The target is BolA-like protein 3 from an unclassified Panagrolaimus, possibly one domain of it: MLSLIHKSLFQIRQCSTKALSEDEKAIAKKLLEKFPNAKHINAEDISGGCGTMYRIQIETPEFSGKLKVQQHKMVTDCLQDDIKKWHGLVIETVNPKP

The starting binder is a nanobody, numbered sequentially along its chain: QVQLQESGGGLVQAGGSLRLSCTASGRTDSLFSMGWFRQAPGKDREFVAAILWNGQTLDNAGSVKGRFTISRDNAKNTVYLQMNSLKPEDTAVYYCAASKNVSRYRAEYYDYWGQGTQVTVSS

A model of the two together, with the target as the first chain:
């Protein structure tokens, strides 16, 4: 009884230490493959290390001339399978600067 | 969480070469990119070069095209900037920078900075 509870708490704490950078890198890599000319890509776990809520920041020329809702759709289409695993998502798209 | 230490700056004659080093310590496994910026007196900080986690490199083709080469020694967590064919306009404080995300040429996207090393190119 006590060891199962302890293992569950231990797993929660462990996920914030190791899984964060690997999962964040995998998301950023997928975005870079879809948007190879991106000037900036940030994929940040904002769930305190459990990998269930992400903030995506991206600046790329492919957003030029598109509405915010279109830009966000381009990001969510790219991450469609990943988003199904998450509890939350914040998308910040930035128009390219000269 | 990450500390950056630059070295290798100094005084050099025009046409000469200099190699800057930047050693990262701390939680370096979280870094996506490392790079170099420079700031000359009275000017804004300028992107020089960067290297991504996958070994891809970028440089500021307009200002340093073909003269500067960025490289990395993963075993030492050290990034190098080899500067060849130096010109007086290369005189600046050179800063090492690192980021936890895919950051390219904009300084505001870099999370960690060194204290800078002076490079002075005399004519």
């Amino acid at each position: 009884m006590l060891s199962l509870i302890h293992k569950s708490l231990f797993q929660i704490r462990q996920c914030s230490t190791k899984a964060l950078s690997e999962d964040e890198k995998a998301i950023a890599k997928k975005l870079l493959e879809k948007f190879p000319n991106a000037k900036h890509i940030n994929a940040e776990d904002i769930s305190g290390g459990c990998g269930t809520m992400y903030r995506i920041q991206i600046e790329t020329p492919e957003f030029s001339g598109k509405l915010k809702v279109q830009q966000h759709k381009m990001v969510t289409d790219c991450l469609q399978d990943d988003i199904k695993k998450w509890h939350g998502l914040v998308i910040e798209t930035v128009n390219p600067k000269p | 969480q990450v500390q950056l230490q630059e070295s290798g700056g100094g005084l050099v004659q025009a046409g000469g070469s200099l190699r800057l080093s930047c050693t990262a310590s701390g939680r370096t496994d979280s870094l996506f990119s490392m790079g170099w910026f420079r700031q000359a007196p009275g000017k804004d900080r300028e992107f020089v070069a960067a290297i991504l986690w996958n070994g891809q490199t970028l440089d500021n083709a307009g200002s340093v095209k073909g003269r500067f080469t960025i490289s990395r020694d993963n075993a030492k967590n050290t990034v190098y900037l080899q500067m060849n064919s130096l010109k007086p306009e290369d005189t600046a404080v050179y800063y090492c920078a690192a980021s936890k995300n895919v950051s390219r040429y904009r300084a505001e996207y870099y999370d960690y900075w060194g204290q800078g090393t002076q490079v002075t190119v005399s004519s």

The site spans a target helix bearing Glu24, Lys25, Ala28, Lys29 and Leu32, the strand from Lys39 to Glu44, and nearby Glu59 and Lys97. The binder's CDR1 and CDR2 loops meet the helix, while CDR3 pairs with the strand through backbone hydrogen bonds. Every structure and outcome here is computed, not measured.

## Trial 1

If R104K/Y109K is applied, binding is predicted to fall. In CDR3, Arg104 hydrogen-bonds to the backbone of target Ala38 and Lys39, while Tyr109 lies against His40 and bonds to Glu59. Lysine offers neither arginine's branched donors nor tyrosine's ring, which may matter, but the variant cannot be placed reliably.

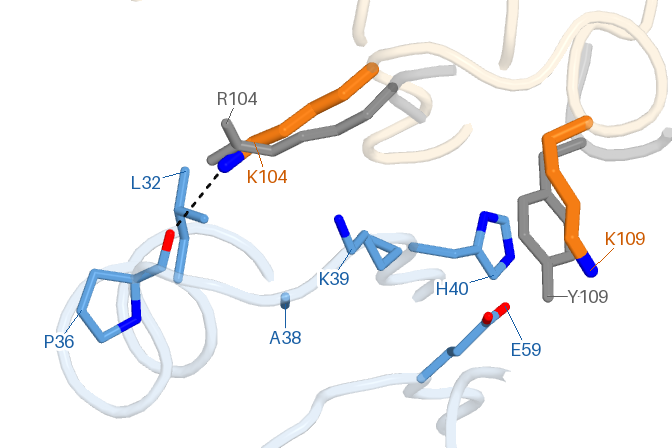
R104K/Y109K near target Ala38, Lys39, His40 and Glu59, with old side chains gray, new ones orange and target residues blue. In every panel, a dashed line is a polar contact in that particular model; the text follows the consensus of the predictions, so the two can differ.

## Trial 2

The binder bearing S30G/V102T/R106G/Y109E underperforms the best design so far in prediction. Ser30 only grazes the target, but Val102 rests on target Ile41, and Arg106 and Tyr109 both engage Glu59. Removing the Arg106 salt bridge and adding an acid near Glu59 plausibly hurts, though the new binding geometry is uncertain.

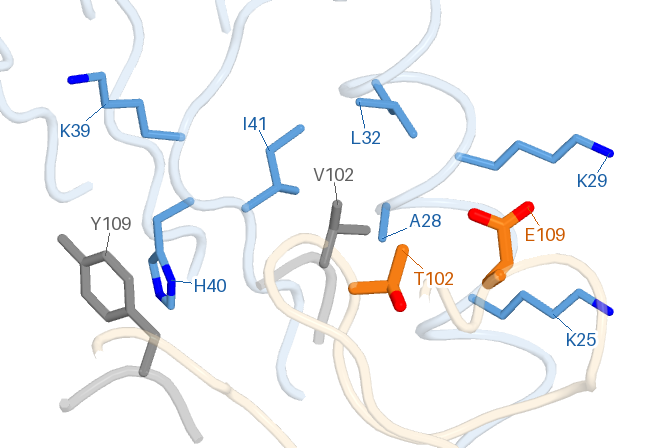
V102T and Y109E with target Leu32, Lys39, His40 and Ile41.

## Trial 3

Following L31F/F32Y, the binder is expected to bind less tightly. In CDR1, Leu31 brushes target Lys25, and Phe32 sits against Lys25 and Ala28. The larger side chains may crowd the helix, but no dependable structure emerges to show this.

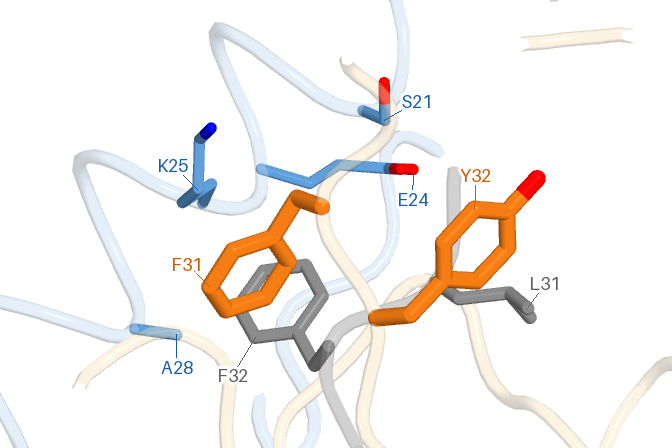
L31F/F32Y beside target Glu24, Lys25 and Ala28.

## Trial 4

The S103Y/R106T variant is dropped, with weaker predicted binding. It replaces Ser103, which hydrogen-bonds to target His40, with a bulky ring and again removes the salt bridge to Glu59. Either could be responsible, and the variant's placement is unresolved.

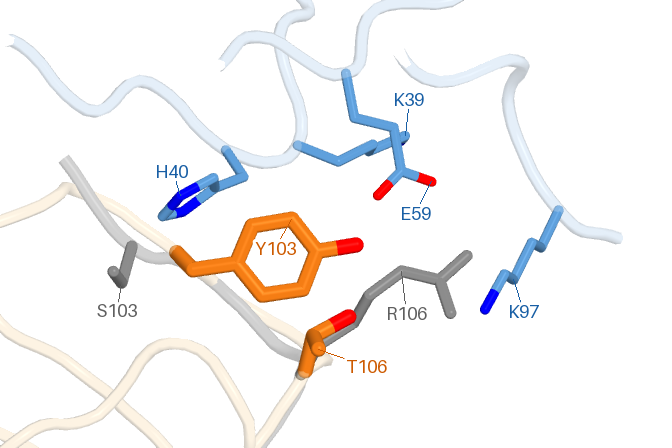
S103Y/R106T laid onto the earlier design's pose, with target Lys39, His40, Glu59 and Lys97.

## Trial 5

The model suggests that N54D leaves affinity far higher than before. Asn54 in CDR2 has no lasting contact, whereas the similarly sized but negative Asp54 forms a salt bridge with target Lys29. Binder Leu52 and Gln56 also engage Lys29, replacing Trp53 there. As this substitution comes alone, the gain is its own, probably through charge pairing. It is carried forward.

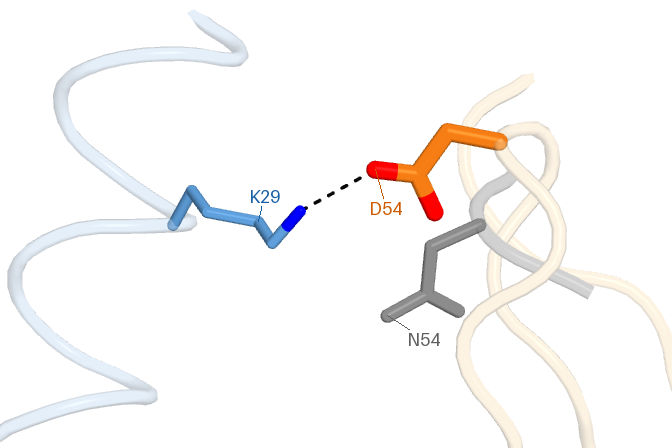
N54D beside target Lys29.

## Trial 6

With K100R/N101G/S103V/Y105D, predicted binding goes up, and all four CDR3 substitutions are kept. Unlike Lys100, Arg100 engages the target, forming a salt bridge with Glu24 and lying against Glu44. The others give up contacts: Gly101 loses the packing against His40 and Asn42, Val103 the hydrogen bond to His40, and Asp105 the packing against Lys39. The salt bridge may outweigh these losses, but its contribution is not isolated.

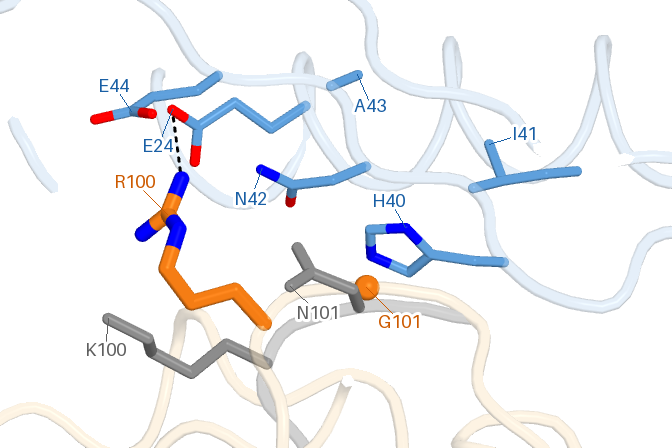
K100R and N101G with target Glu24, His40, Asn42 and Glu44.

## Trial 7

The binder carrying D29Q/S30Y/R100A/V102W is computed to underperform the best design so far. Tyr30 gains hydrogen bonds to target Glu24 and Lys25, but Gln29 loses the bonds Asp29 made to Ser21 and Lys25. Ala100 forfeits the Glu24 salt bridge, and Trp102 keeps its backbone bond to Ile41 without valine's packing there. The new contacts apparently fail to compensate.

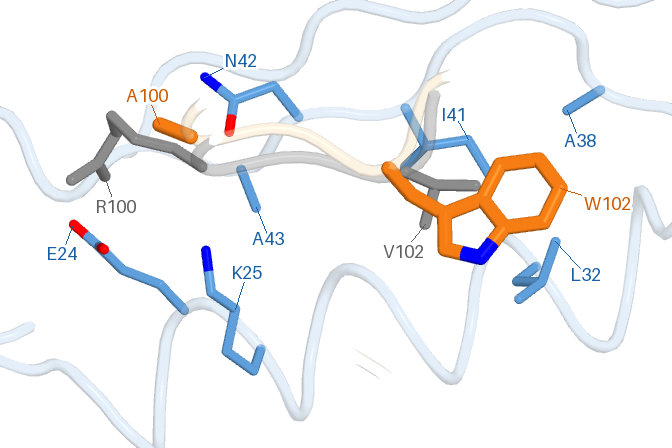
R100A and V102W with target Glu24, Lys25, Leu32 and Ile41.

## Trial 8

Following L52I/W53K/V103Q/Y109Q, predicted binding is far weaker, and the complex has no trustworthy arrangement. Leu52 and Val103 make only marginal contacts, whereas Trp53 rests on target Lys25 and Tyr109 on His40. Losing both rings, and placing a positive charge near the helix's lysines, are plausible causes.

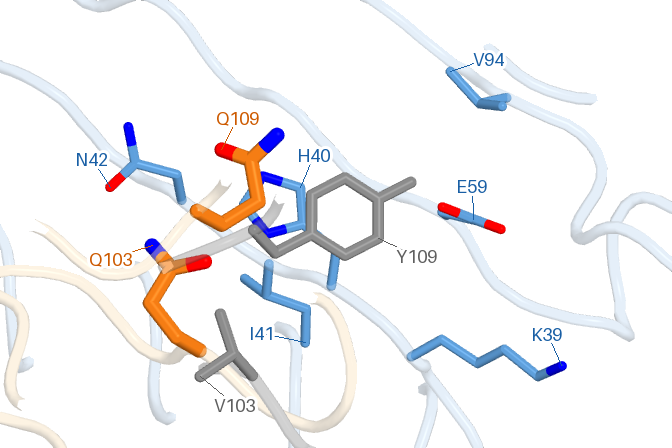
V103Q and Y109Q with target Lys39, His40 and Glu59.

## Trial 9

The S33T/T57I variant is a keeper, predicted to bind better. Neither position, in CDR1 and CDR2 respectively, holds a steady contact before or after. Elsewhere, Phe32 gains contact with target Glu24, Gln56 with Lys29 and Val103 with His40. The contacts do not directly explain the gain, though a change in loop shape might.

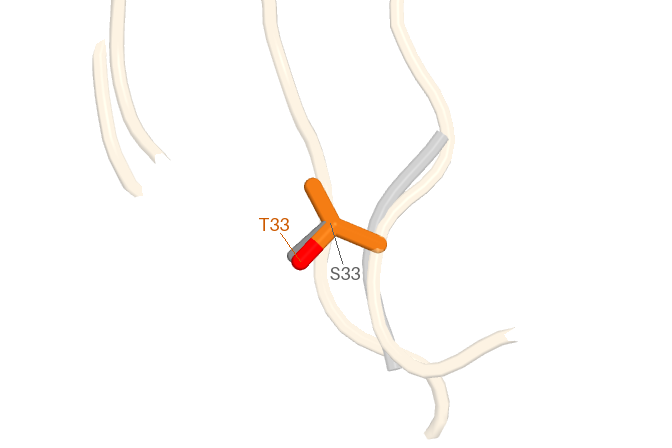
S33T, with no target residue close enough to be drawn.

## Trial 10

The model suggests that F32L/G101V leaves affinity far lower. Phe32 covers target Glu24, Lys25 and Ala28, while Leu32 reaches only Lys25. Val101 presses against His40 and Asn42, and binder Tyr109 loses its bond to Glu59. A branched side chain at 101 may displace CDR3, but the two effects cannot be separated.

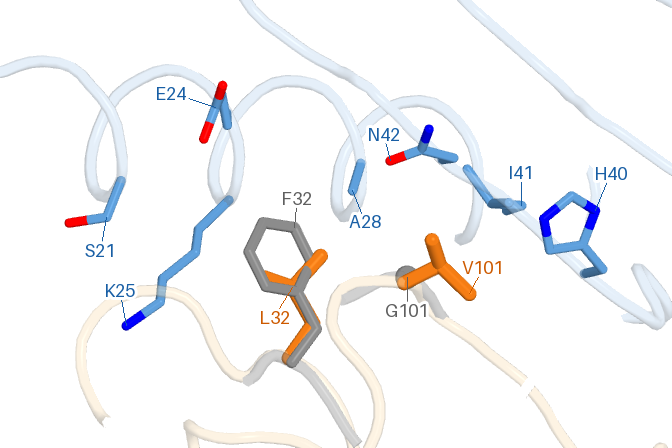
F32L/G101V with target Glu24, Lys25, Ala28, His40 and Asn42.

## Trial 11

If D29W is applied, predicted binding stays about flat, and the substitution is not kept. Asp29 has a backbone hydrogen bond with target Ser21, whereas tryptophan finds no stable partner. This CDR1 position appears to contribute little.

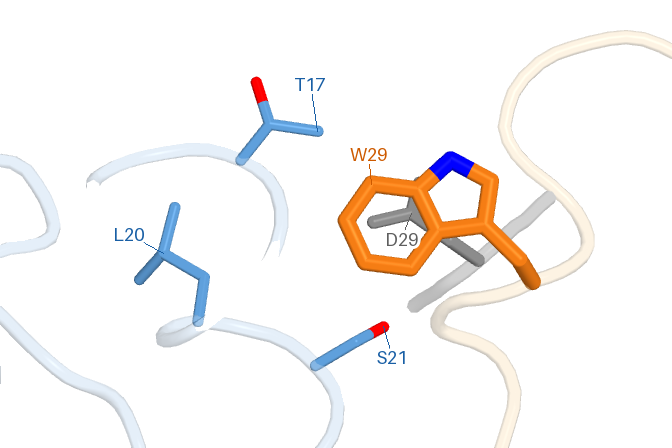
D29W near target Thr17, Leu20 and Ser21.

## Trial 12

The binder bearing F32D/R106W falls far below the best design so far in prediction. Asp32 leaves the helix for target Ala19 and Leu20. Trp106 lies against Lys39, Glu59, Pro96 and Lys97 but cannot form arginine's salt bridge. Broader contact seemingly does not make up for the lost helix packing and charge pair.

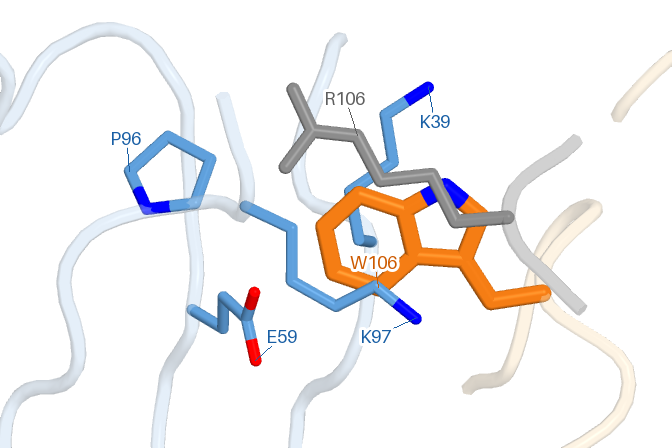
R106W with target Lys39, Glu59, Pro96 and Lys97.

## Trial 13

Following L52Y, the binder is expected to bind about as tightly as the best design so far, which stands. Tyrosine settles against target Leu32, which leucine only skims, but the bond from Gln56 to Lys29 and some packing elsewhere disappear. Gains and losses may cancel.

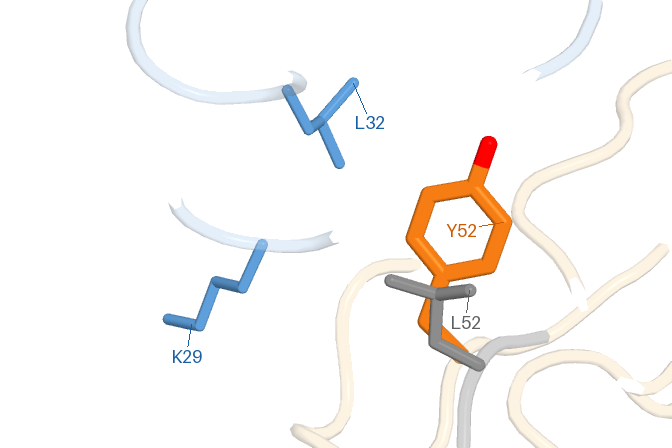
L52Y beside target Lys29 and Leu32.

## Trial 14

The F32L/G101M variant is dropped, with far weaker predicted binding. Leucine again keeps only Lys25 on the target helix, while Met101 leans on Asn42. The result echoes trial 10, but because both include F32L, neither isolates the cost of filling position 101.

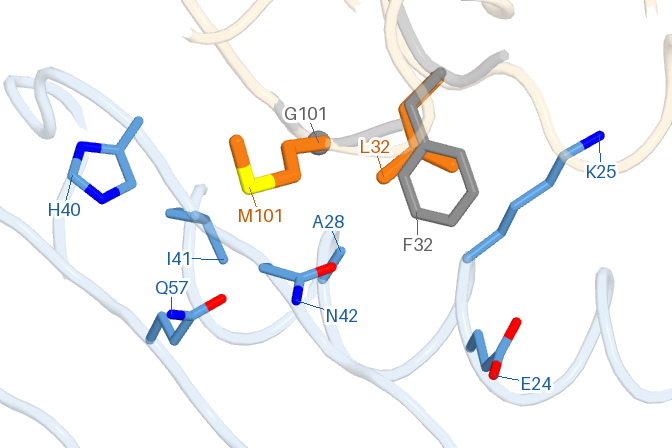
F32L/G101M with target Glu24, Lys25, Ala28, His40 and Asn42.

## Trial 15

The model suggests that F32M/W53Y leaves affinity higher, and both substitutions are carried forward. Met32 and Tyr53 each rest on target Lys25, giving up Phe32's contacts with Glu24 and Ala28 and Trp53's with Lys29. The contacts do not explain the improvement. Since methionine loses the same contacts as leucine, that loss alone probably does not account for trials 10 and 14, which casts suspicion on position 101.

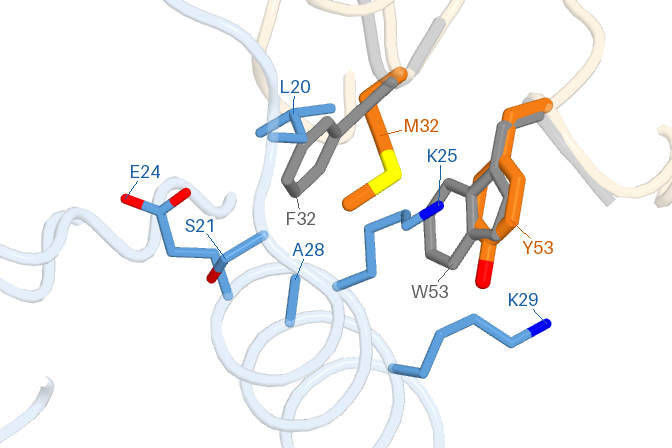
F32M/W53Y with target Glu24, Lys25, Ala28 and Lys29.

## Trial 16

With V103T, predicted binding is essentially unchanged, and valine stays. Val103 is only in light contact with target Lys39 and His40, while the similarly shaped threonine hydrogen-bonds to the Lys39 backbone. The bond may merely repay the cost of taking the hydroxyl out of water.

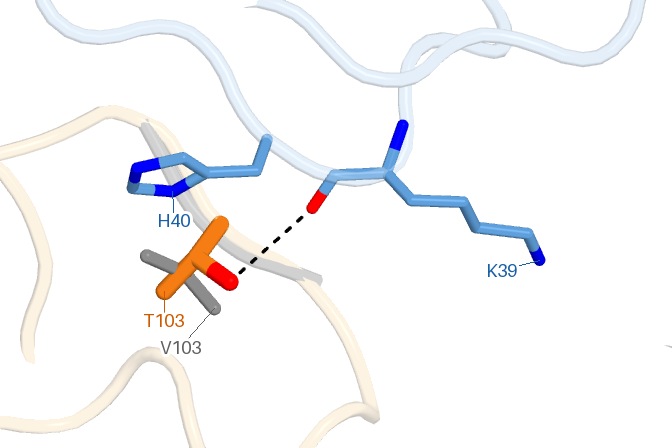
V103T beside target Lys39 and His40.

## What the target favors

The best design overall comes from trial 15 and carries F32M/S33T/W53Y/N54D/T57I/K100R/N101G/S103V/Y105D. It is predicted to bind far better than the start, with a confidently modelled interface.

Its sequence is: QVQLQESGGGLVQAGGSLRLSCTASGRTDSLMTMGWFRQAPGKDREFVAAILYDGQILDNAGSVKGRFTISRDNAKNTVYLQMNSLKPEDTAVYYCAASRGVVRDRAEYYDYWGQGTQVTVSS

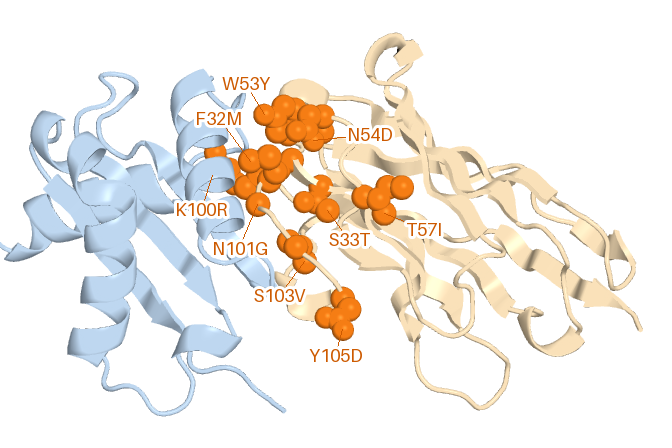
The final complex, with the target pale blue, the binder pale orange and side chains that differ from the start as orange spheres.

The predictions favor complementary charges around a paired strand. The clearest evidence is for an acid at binder position 54, facing target Lys29. The final model also pairs binder Arg100 with Glu24, Arg106 with Glu59 and Asp105 with Lys39, though none is tested alone. Binder Val102 and Arg104 hold the strand's backbone, with valine's compact hydrophobic side chain against Leu32 and Ile41. Tyr109 supplies a ring for His40 and a hydroxyl for Glu59, while methionine at 32 and tyrosine at 53 cover the hydrocarbon stem of Lys25.

The predictions also favor glycine at 101 and a small residue at 103, whereas extra bulk at 29 or 52 brings no benefit. They argue against replacing Arg106 or Tyr109, placing leucine or aspartate at 32, or putting lysine at 53, although each of these was tried only alongside other substitutions.